# A minibinder against a tetrapyrrole methylase domain

The binder covered a mostly loop-built surface of a tetrapyrrole methylase domain-containing protein from Euryarchaeota. Tyrosines, a leucine and basic residues lay on one side, and a histidine-glycine loop leading into a helix on the other. All structures and outcomes here are model predictions, plausible but untested by experiment.

Target: MIIVGVGAGTGMLTEEGIAKIRAAKLIYGSDRAIELAKPYAAVDAELIEITDYKALRTLPDDAVVLSTGDPLMAGLGYLPGEVIPGISSMQVAFARLKASWTNVAVVNAHGKDHASAISRAVADAAAGHSVFVIADPDFSVAELAKALTAVSADMRIAVCEDLGYSYERVAEGTVVQPPDVRSRLFCVVVGY

Starting binder: GPVFTVEDLESADLSGLDDANGEDGFMFLVALADAFGLTDDQMAEVVESEDPRERFEEIVRAR

Folding the sequences together gives this model.
């Protein structure tokens, strides 16, 4: 199989990824990944929503598997086969903030263990990194901000929502006055 | 962030592996794999297990 990064939002595929999608007869992805890839798929290609993430390695050997953003940024890049990069939400977030990401630490805060993710973000920020947090809809920016005041009360924090879509929102604040969250699809950047 | 050790396993909230299905449970497992530094083969083994929580704990404790 070939794992293709489709980017964080509209128009964020690479030419390499588009070429793989155009050549594919069988394409698997989430609903959102399929919508991003659909304009480039062959007219006779099958586009199939993934409903069983436990069975991904049983997919046909000639399948293209779509991953939102980049496959190695909390995506499907663990699957066997060639990985084609996509424009990650981290790249987009840092571009919107016009901030260097060469000193970034990445924290994946998906799931129920938000306290561990916040603890890691605090440790990385205290070590002098900017931190990119991959969030889920239940992740509390307010709790993250509260914990980060122990590092610096002046630390900047940004909520980056729906990156790459026409309705994207980037809101900046500080850890003592953090931005609100209005979308279920967001990431957080701190210490930039 | 730093790669978590077996000591961190004892304090982690792994309940998301018990109740999660489809994409949400998968994304939580990806977050844990990142935190504990699982290889692609280890990640696949946990994903495909009948008891992902048990298999995850076995892998981490064997390191």
């Amino acid at each position: 199989m070939i794992i293709v990064g489709v980017g964080a939002g509209t128009g964020m595929l690479t030419e390499e990824g588009i070429a793989k999608i155009r050549a594919a007869k069988l394409i698997y992805g989430s609903d959102r990944a399929i919508e991003l890839a659909k304009p480039y798929a062959a007219v006779d290609a099958e586009l199939i929503e993934i409903t069983d993430y436990k069975a991904l390695r049983t997919l046909p050997d000639d399948a293209v598997v779509l991953s939102t953003g980049d496959p190695l940024m909390a995506g499907l890049g663990y699957l066997p086969g060639e990985v084609i990069p996509g424009i990650s939400s981290m790249q987009v977030a840092f571009a919107r903030l016009k901030a260097s990401w060469t000193n970034v630490a990445v924290v994946n805060a998906h799931g129920k263990d938000h306290a561990s993710a916040i603890s890691r973000a605090v440790a990385d920020a205290a070590a002098g990194h900017s931190v990119f947090v991959i969030a889920d809809p239940d992740f509390s920016v307010a709790e993250l901000a509260k914990a980060l005041t122990a590092v610096s009360a002046d630390m900047r924090i940004a909520v980056c929502e729906d990156l790459g879509y026409s309705y994207e929102r980037v809101a900046e604040g500080t850890v003592v006055q953090p931005p609100d969250v209005r979308s279920r699809l967001f990431c957080v950047v701190v210490g930039y | 962030g730093p790669v978590f050790t077996v000591e961190d396993l004892e304090s982690a909230d792994l309940s998301g592996l018990d109740d999660a299905n489809g994409e949400d449970g998968f994304m939580f497992l990806v977050a844990l794999a990142d935190a504990f530094g699982l290889t692609d083969d280890q990640m696949a083994e946990v994903v495909e297990s009948e008891d992902p929580r048990e298999r995850f704990e076995e892998i981490v404790r064997a390191r």

Each design was made from, and compared with, the best one so far, called the parent. Edited residues always belong to the binder.

## Around the target's tyrosines

The first design, Glu23Thr/Asp40Ile, replaced acids that lay against target Tyr53 and Tyr78, respectively. Predicted binding was reduced, and the starting binder remained the parent. The model could not place the variant reliably, leaving no contacts to explain the loss.

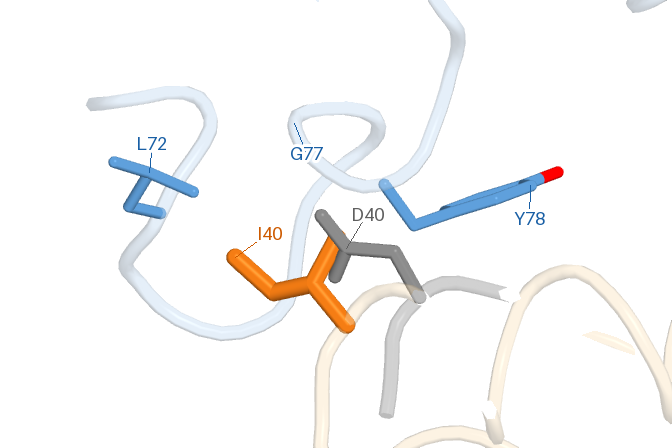
Asp40Ile near target Leu72, Gly77 and Tyr78, with the old side chain gray, the new one orange and target residues blue. Here and below, any dashes link polar atoms that lie close in one sampled model; the text goes by what most predictions agree on, which may be fewer bonds.

Asp40Asn/Val47Leu changed the same neighbor of Tyr78 and a valine touching target Lys54. The modelled interaction got stronger, and this became the parent. Asn40 stayed against Tyr78, while Leu47 added a backbone hydrogen bond to Lys54. Binder Ala20 also reached Lys54, and binder Asn21 hydrogen-bonded to target Asp52. The longer leucine may have seated this edge better, though neither edit was tested alone.

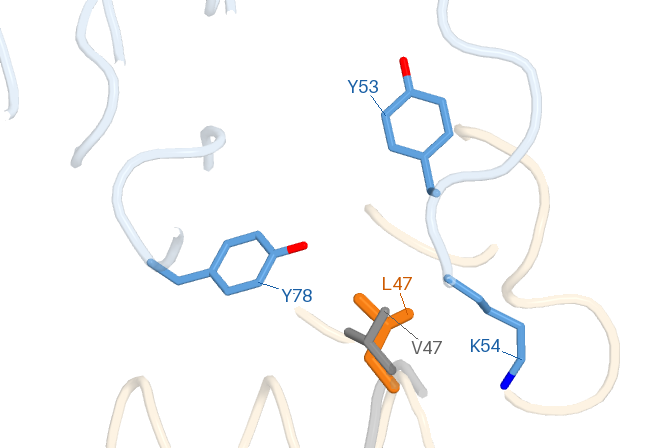
Val47Leu beside target Tyr53, Lys54 and Tyr78.

## Across both sides of the site

Ala12Ile enlarged a loop residue that had no consistent contact with the target. The predicted effect was positive, and the edit was kept. Ile12 reached target Asp113 and binder Ala35 met target Arg120, although Ala20 left Lys54. The larger side chain probably bridged a gap that alanine could not.

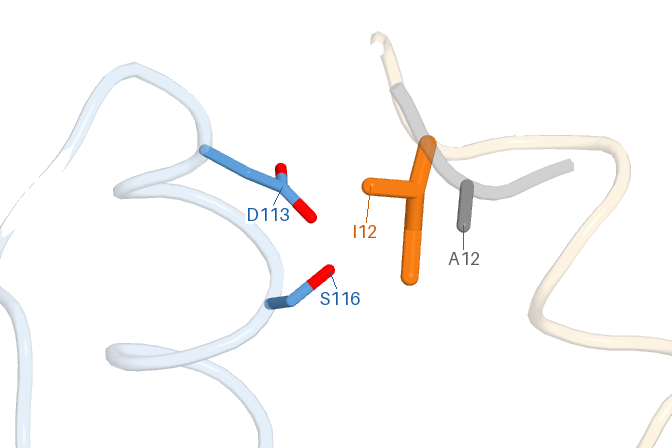
Ala12Ile with target Asp113 and Ser116.

In Glu23Asp/Asp34Glu/Asn40Glu/Glu48Phe, the old residues respectively touched target Tyr53, hydrogen-bonded to Asn108, touched Tyr78 and formed a salt bridge with Arg57. The combination was computed to be strongly unfavorable. Asp23 and Glu34 made new hydrogen bonds, and Phe48 lay against target Lys54, Arg57 and Pro80. But the salt bridge vanished, Glu40 only grazed Tyr78, and binder Phe26 lost that ring. These losses may have outweighed the additions.

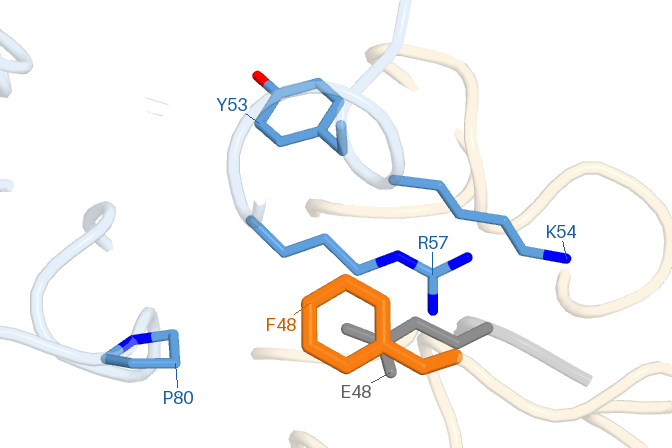
Glu48Phe among target Tyr53, Lys54, Arg57 and Pro80.

Next came Phe4Ser/Gly16Glu/Asn21Ser/Met27Asn. Phe4 had rested on target Ser116 and Arg120, Gly16 had brushed Lys112, Asn21 had touched Lys54 and bonded backbone to backbone with Tyr53, and Met27 had met His110. Predicted binding improved, giving a new parent. Glu16 lay along target Gly111 and Lys112 and hydrogen-bonded to the latter's backbone. Ser21 and Asn27 preserved the old contacts, while Ser4 only skimmed Arg120 and Ile12 left Asp113. Glu16 plausibly supplied the gain, but was not isolated.

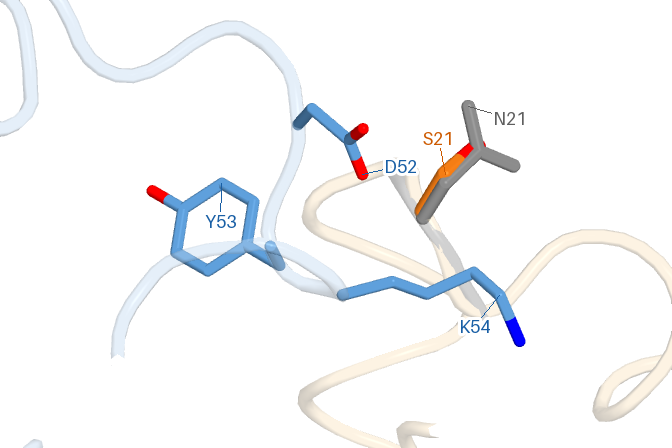
Asn21Ser beside target Asp52, Tyr53 and Lys54.

## The central helix and its neighbors

Phe28Leu altered a helix residue whose ring lay on target Gly111. The modelled interaction got much weaker. Leu28 made only glancing contact with His110 and Gly111, and binder Glu16 lost Gly111 too. Glycine leaves its backbone exposed, and a flat ring probably covers it better than a shorter, branched side chain.

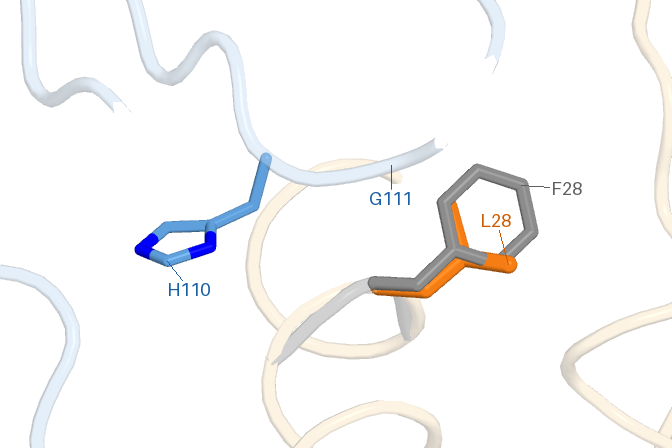
Phe28Leu with target His110 and Gly111.

Ser21Leu/Ala44Pro changed the serine beside target Tyr53 and Lys54 and an alanine touching Arg57 and Tyr78. The predicted effect was strongly negative. Both positions kept their partners, and Leu21 added a backbone bond to target Asp52. Farther off, binder Gly1 lost its hydrogen bond to Asp124, and Glu16 its bond to Lys112. Proline, which lacks a backbone NH, may have strained its helix, though the local contacts showed no such problem.

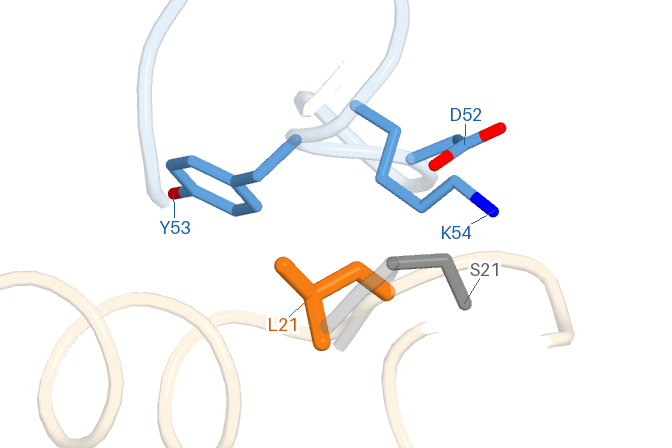
Ser21Leu near target Asp52, Tyr53 and Lys54.

Phe26His/Glu48Arg replaced a ring nestled among target Tyr53, Leu76 and Tyr78, along with the salt-bridge partner of Arg57. Predicted binding was greatly reduced. The binder settled in a different position, with neither new residue holding the target. Histidine is probably too polar for that hydrophobic cluster, and Arg48 would be expected to repel Arg57; either could have been responsible.

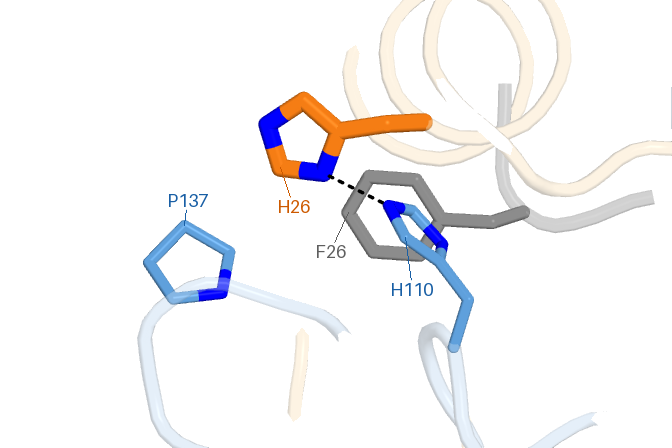
Phe26His with target His110 and Pro137, the old binder overlaid on the new pose.

Ser4Glu/Glu16Lys/Val30Ile/Ser49Glu involved residues that had respectively skimmed target Arg120, held Gly111 and Lys112, touched Ala74 and backbone-bonded to Lys54. The set was computed to be highly unfavorable. Ile30 and Glu49 retained those contacts, and Glu4 hydrogen-bonded to target Ser116. Lys16, however, lost Lys112, perhaps through charge repulsion, and binder Leu47 came away from Tyr53 and Lys54.

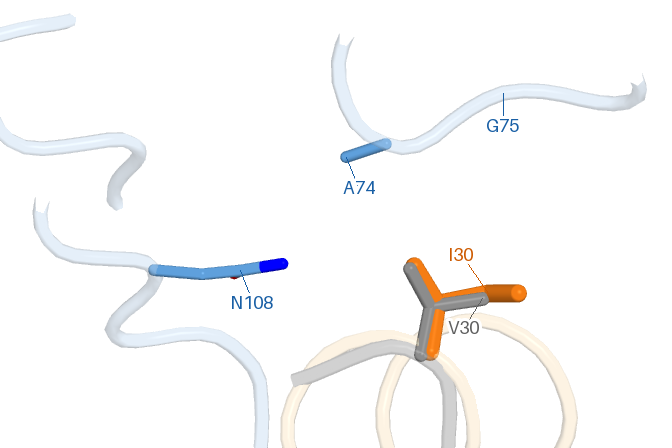
Val30Ile beside target Ala74, Gly75 and Asn108.

Glu16Tyr/Ser21Trp/Gly22Phe/Phe28His changed both residues covering target Gly111, plus two small loop residues at Tyr53. Predicted binding fell sharply. No dependable complex emerged, so the cause was uncertain. Bulky rings may have crowded the loop while the hold on Gly111 was disturbed.

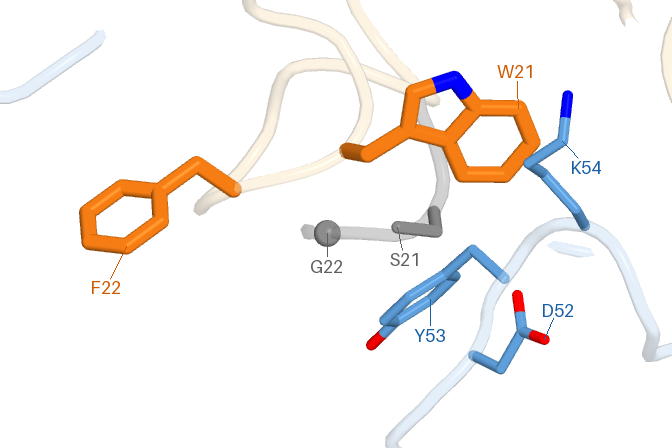
Ser21Trp/Gly22Phe near target Asp52, Tyr53 and Lys54, with the variant overlaid on the earlier design's pose.

In Phe28Lys/Ala31Ile/Asp34Arg/Ser49Arg, the outgoing residues had respectively covered target Gly111, touched Asn108 and His110, hydrogen-bonded to Asn108 and backbone-bonded to Lys54. The modelled interaction became far weaker. The binder moved, bringing Ile31 against target Ala74, Asn108 and Ile134, while the new basic residues made only faint contacts. Added bulk and positive charge probably suited this lysine- and arginine-bearing surface poorly.

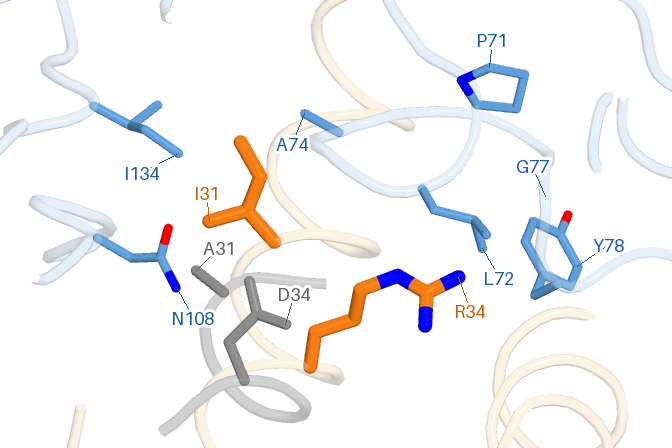
Ala31Ile/Asp34Arg with target Pro71, Leu72, Ala74, Gly77, Tyr78, Asn108 and Ile134.

Phe26Ser/Ala44Pro revisited the ring among target Tyr53, Leu76 and Tyr78 and the alanine against Arg57 and Tyr78. The predicted effect was large and negative. Ser26 reached only Tyr53, Pro44 only Arg57, and binder Leu47 and Ser49 lost their backbone bonds to Lys54. Serine likely left the hydrophobic cluster unfilled, although proline may have shared the blame.

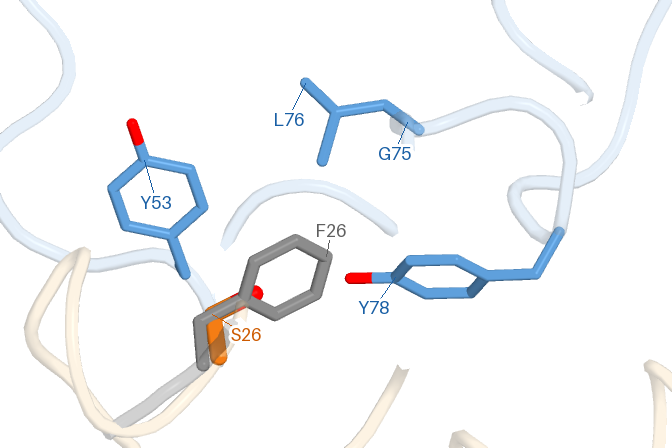
Phe26Ser among target Tyr53, Gly75, Leu76 and Tyr78.

## The target's histidine loop and adjoining helix

Gly1Ser/Ser4Leu edited the binder's N-terminus, where Gly1 had backbone-bonded to target Asp124 and Ser4 had skimmed Arg120. The pair was computed to be favorable and was carried forward. Ser1 kept the backbone bond and added a side-chain hydrogen bond to Asp124, while Leu4 lightly touched Ser116 and Arg120. A hydroxyl donor suits a carboxylate, making Ser1 the likelier contributor.

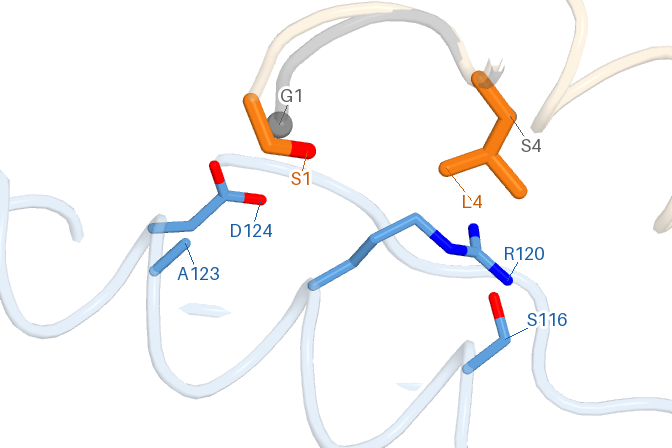
Gly1Ser/Ser4Leu along target Ser116, Arg120, Ala123 and Asp124.

Leu4Ile/Ala31Pro/Ala35Asn/Met43Leu changed two residues grazing target Arg120, along with Ala31 against Asn108 and His110, and Met43 against Tyr78. Predicted binding was much reduced. The model found no trustworthy arrangement to interpret, but proline within the central helix was a plausible cause.

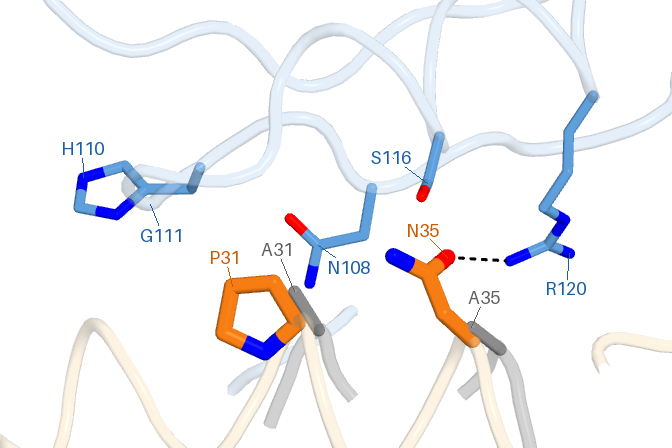
Ala31Pro/Ala35Asn near target Asn108, His110, Gly111, Ser116 and Arg120.

Glu16Leu/Asn27Val replaced the glutamate holding target Gly111 and Lys112 and the asparagine against His110. The modelled interaction weakened greatly. Val27 still touched His110 and Leu16 still touched Lys112, but leucine could not supply the hydrogen bond. Binder Ala31 also left Asn108, and Leu47 left Tyr53. Losing the carboxylate may have mattered, as with Lys16 and Tyr16, though none was tested alone.

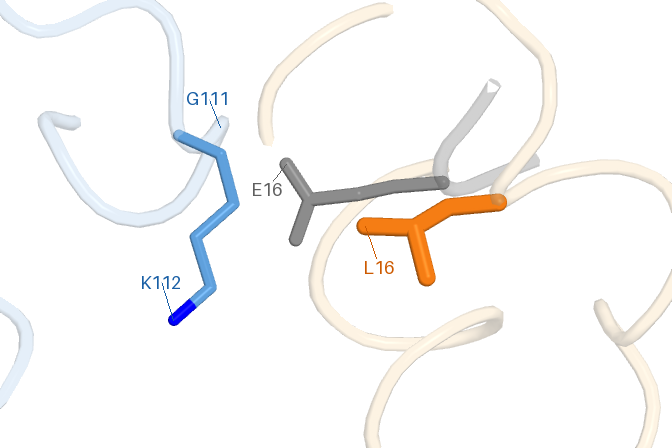
Glu16Leu beside target Gly111 and Lys112.

## What the target wants

The best design was the one produced by Gly1Ser/Ser4Leu. Relative to the start it carried Gly1Ser/Phe4Leu/Ala12Ile/Gly16Glu/Asn21Ser/Met27Asn/Asp40Asn/Val47Leu. Its predicted binding was greatly improved, and its interface was modelled with confidence.

Final binder: SPVLTVEDLESIDLSELDDASGEDGFNFLVALADAFGLTNDQMAEVLESEDPRERFEEIVRAR

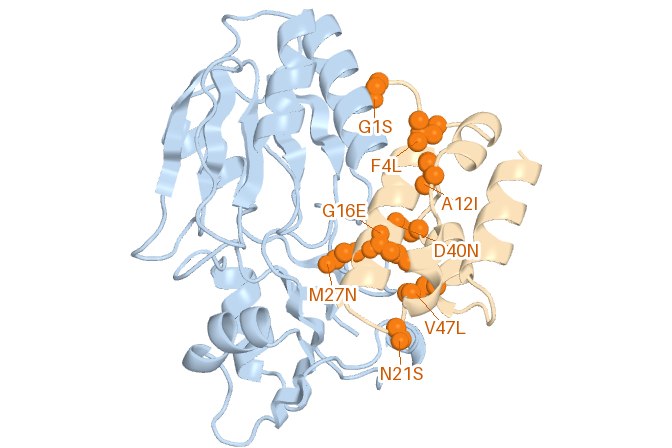
The final complex, with the target pale blue, the binder pale orange and side chains that differ from the start as orange spheres.

The predictions favor two aromatic anchors on the binder: Phe28 over target Gly111, and Phe26 among target Tyr53, Leu76 and Tyr78. Only Phe28 was tested by a lone edit, and there even leucine fell far short.

Around these, they favor binder acids at positions 16, 34 and 48, facing the target's Lys112 backbone, Asn108 and Arg57, with a small hydrogen-bond donor at position 1 for Asp124. Binder Leu47 suits the target's Tyr53–Lys54 edge, alongside backbone bonds from Ser21 and Ser49, while neutral Asn40 and Met43 cover Tyr78. Isoleucine at binder position 12 helped when introduced, although its contact did not persist.

The predictions argue against shrinking either anchor or making it polar, putting proline at helical positions 31 or 44, crowding loop positions 21 and 22, and turning the interface acids basic. Most of these warnings rest on combined edits, so they apply more firmly to the combinations than to any one residue.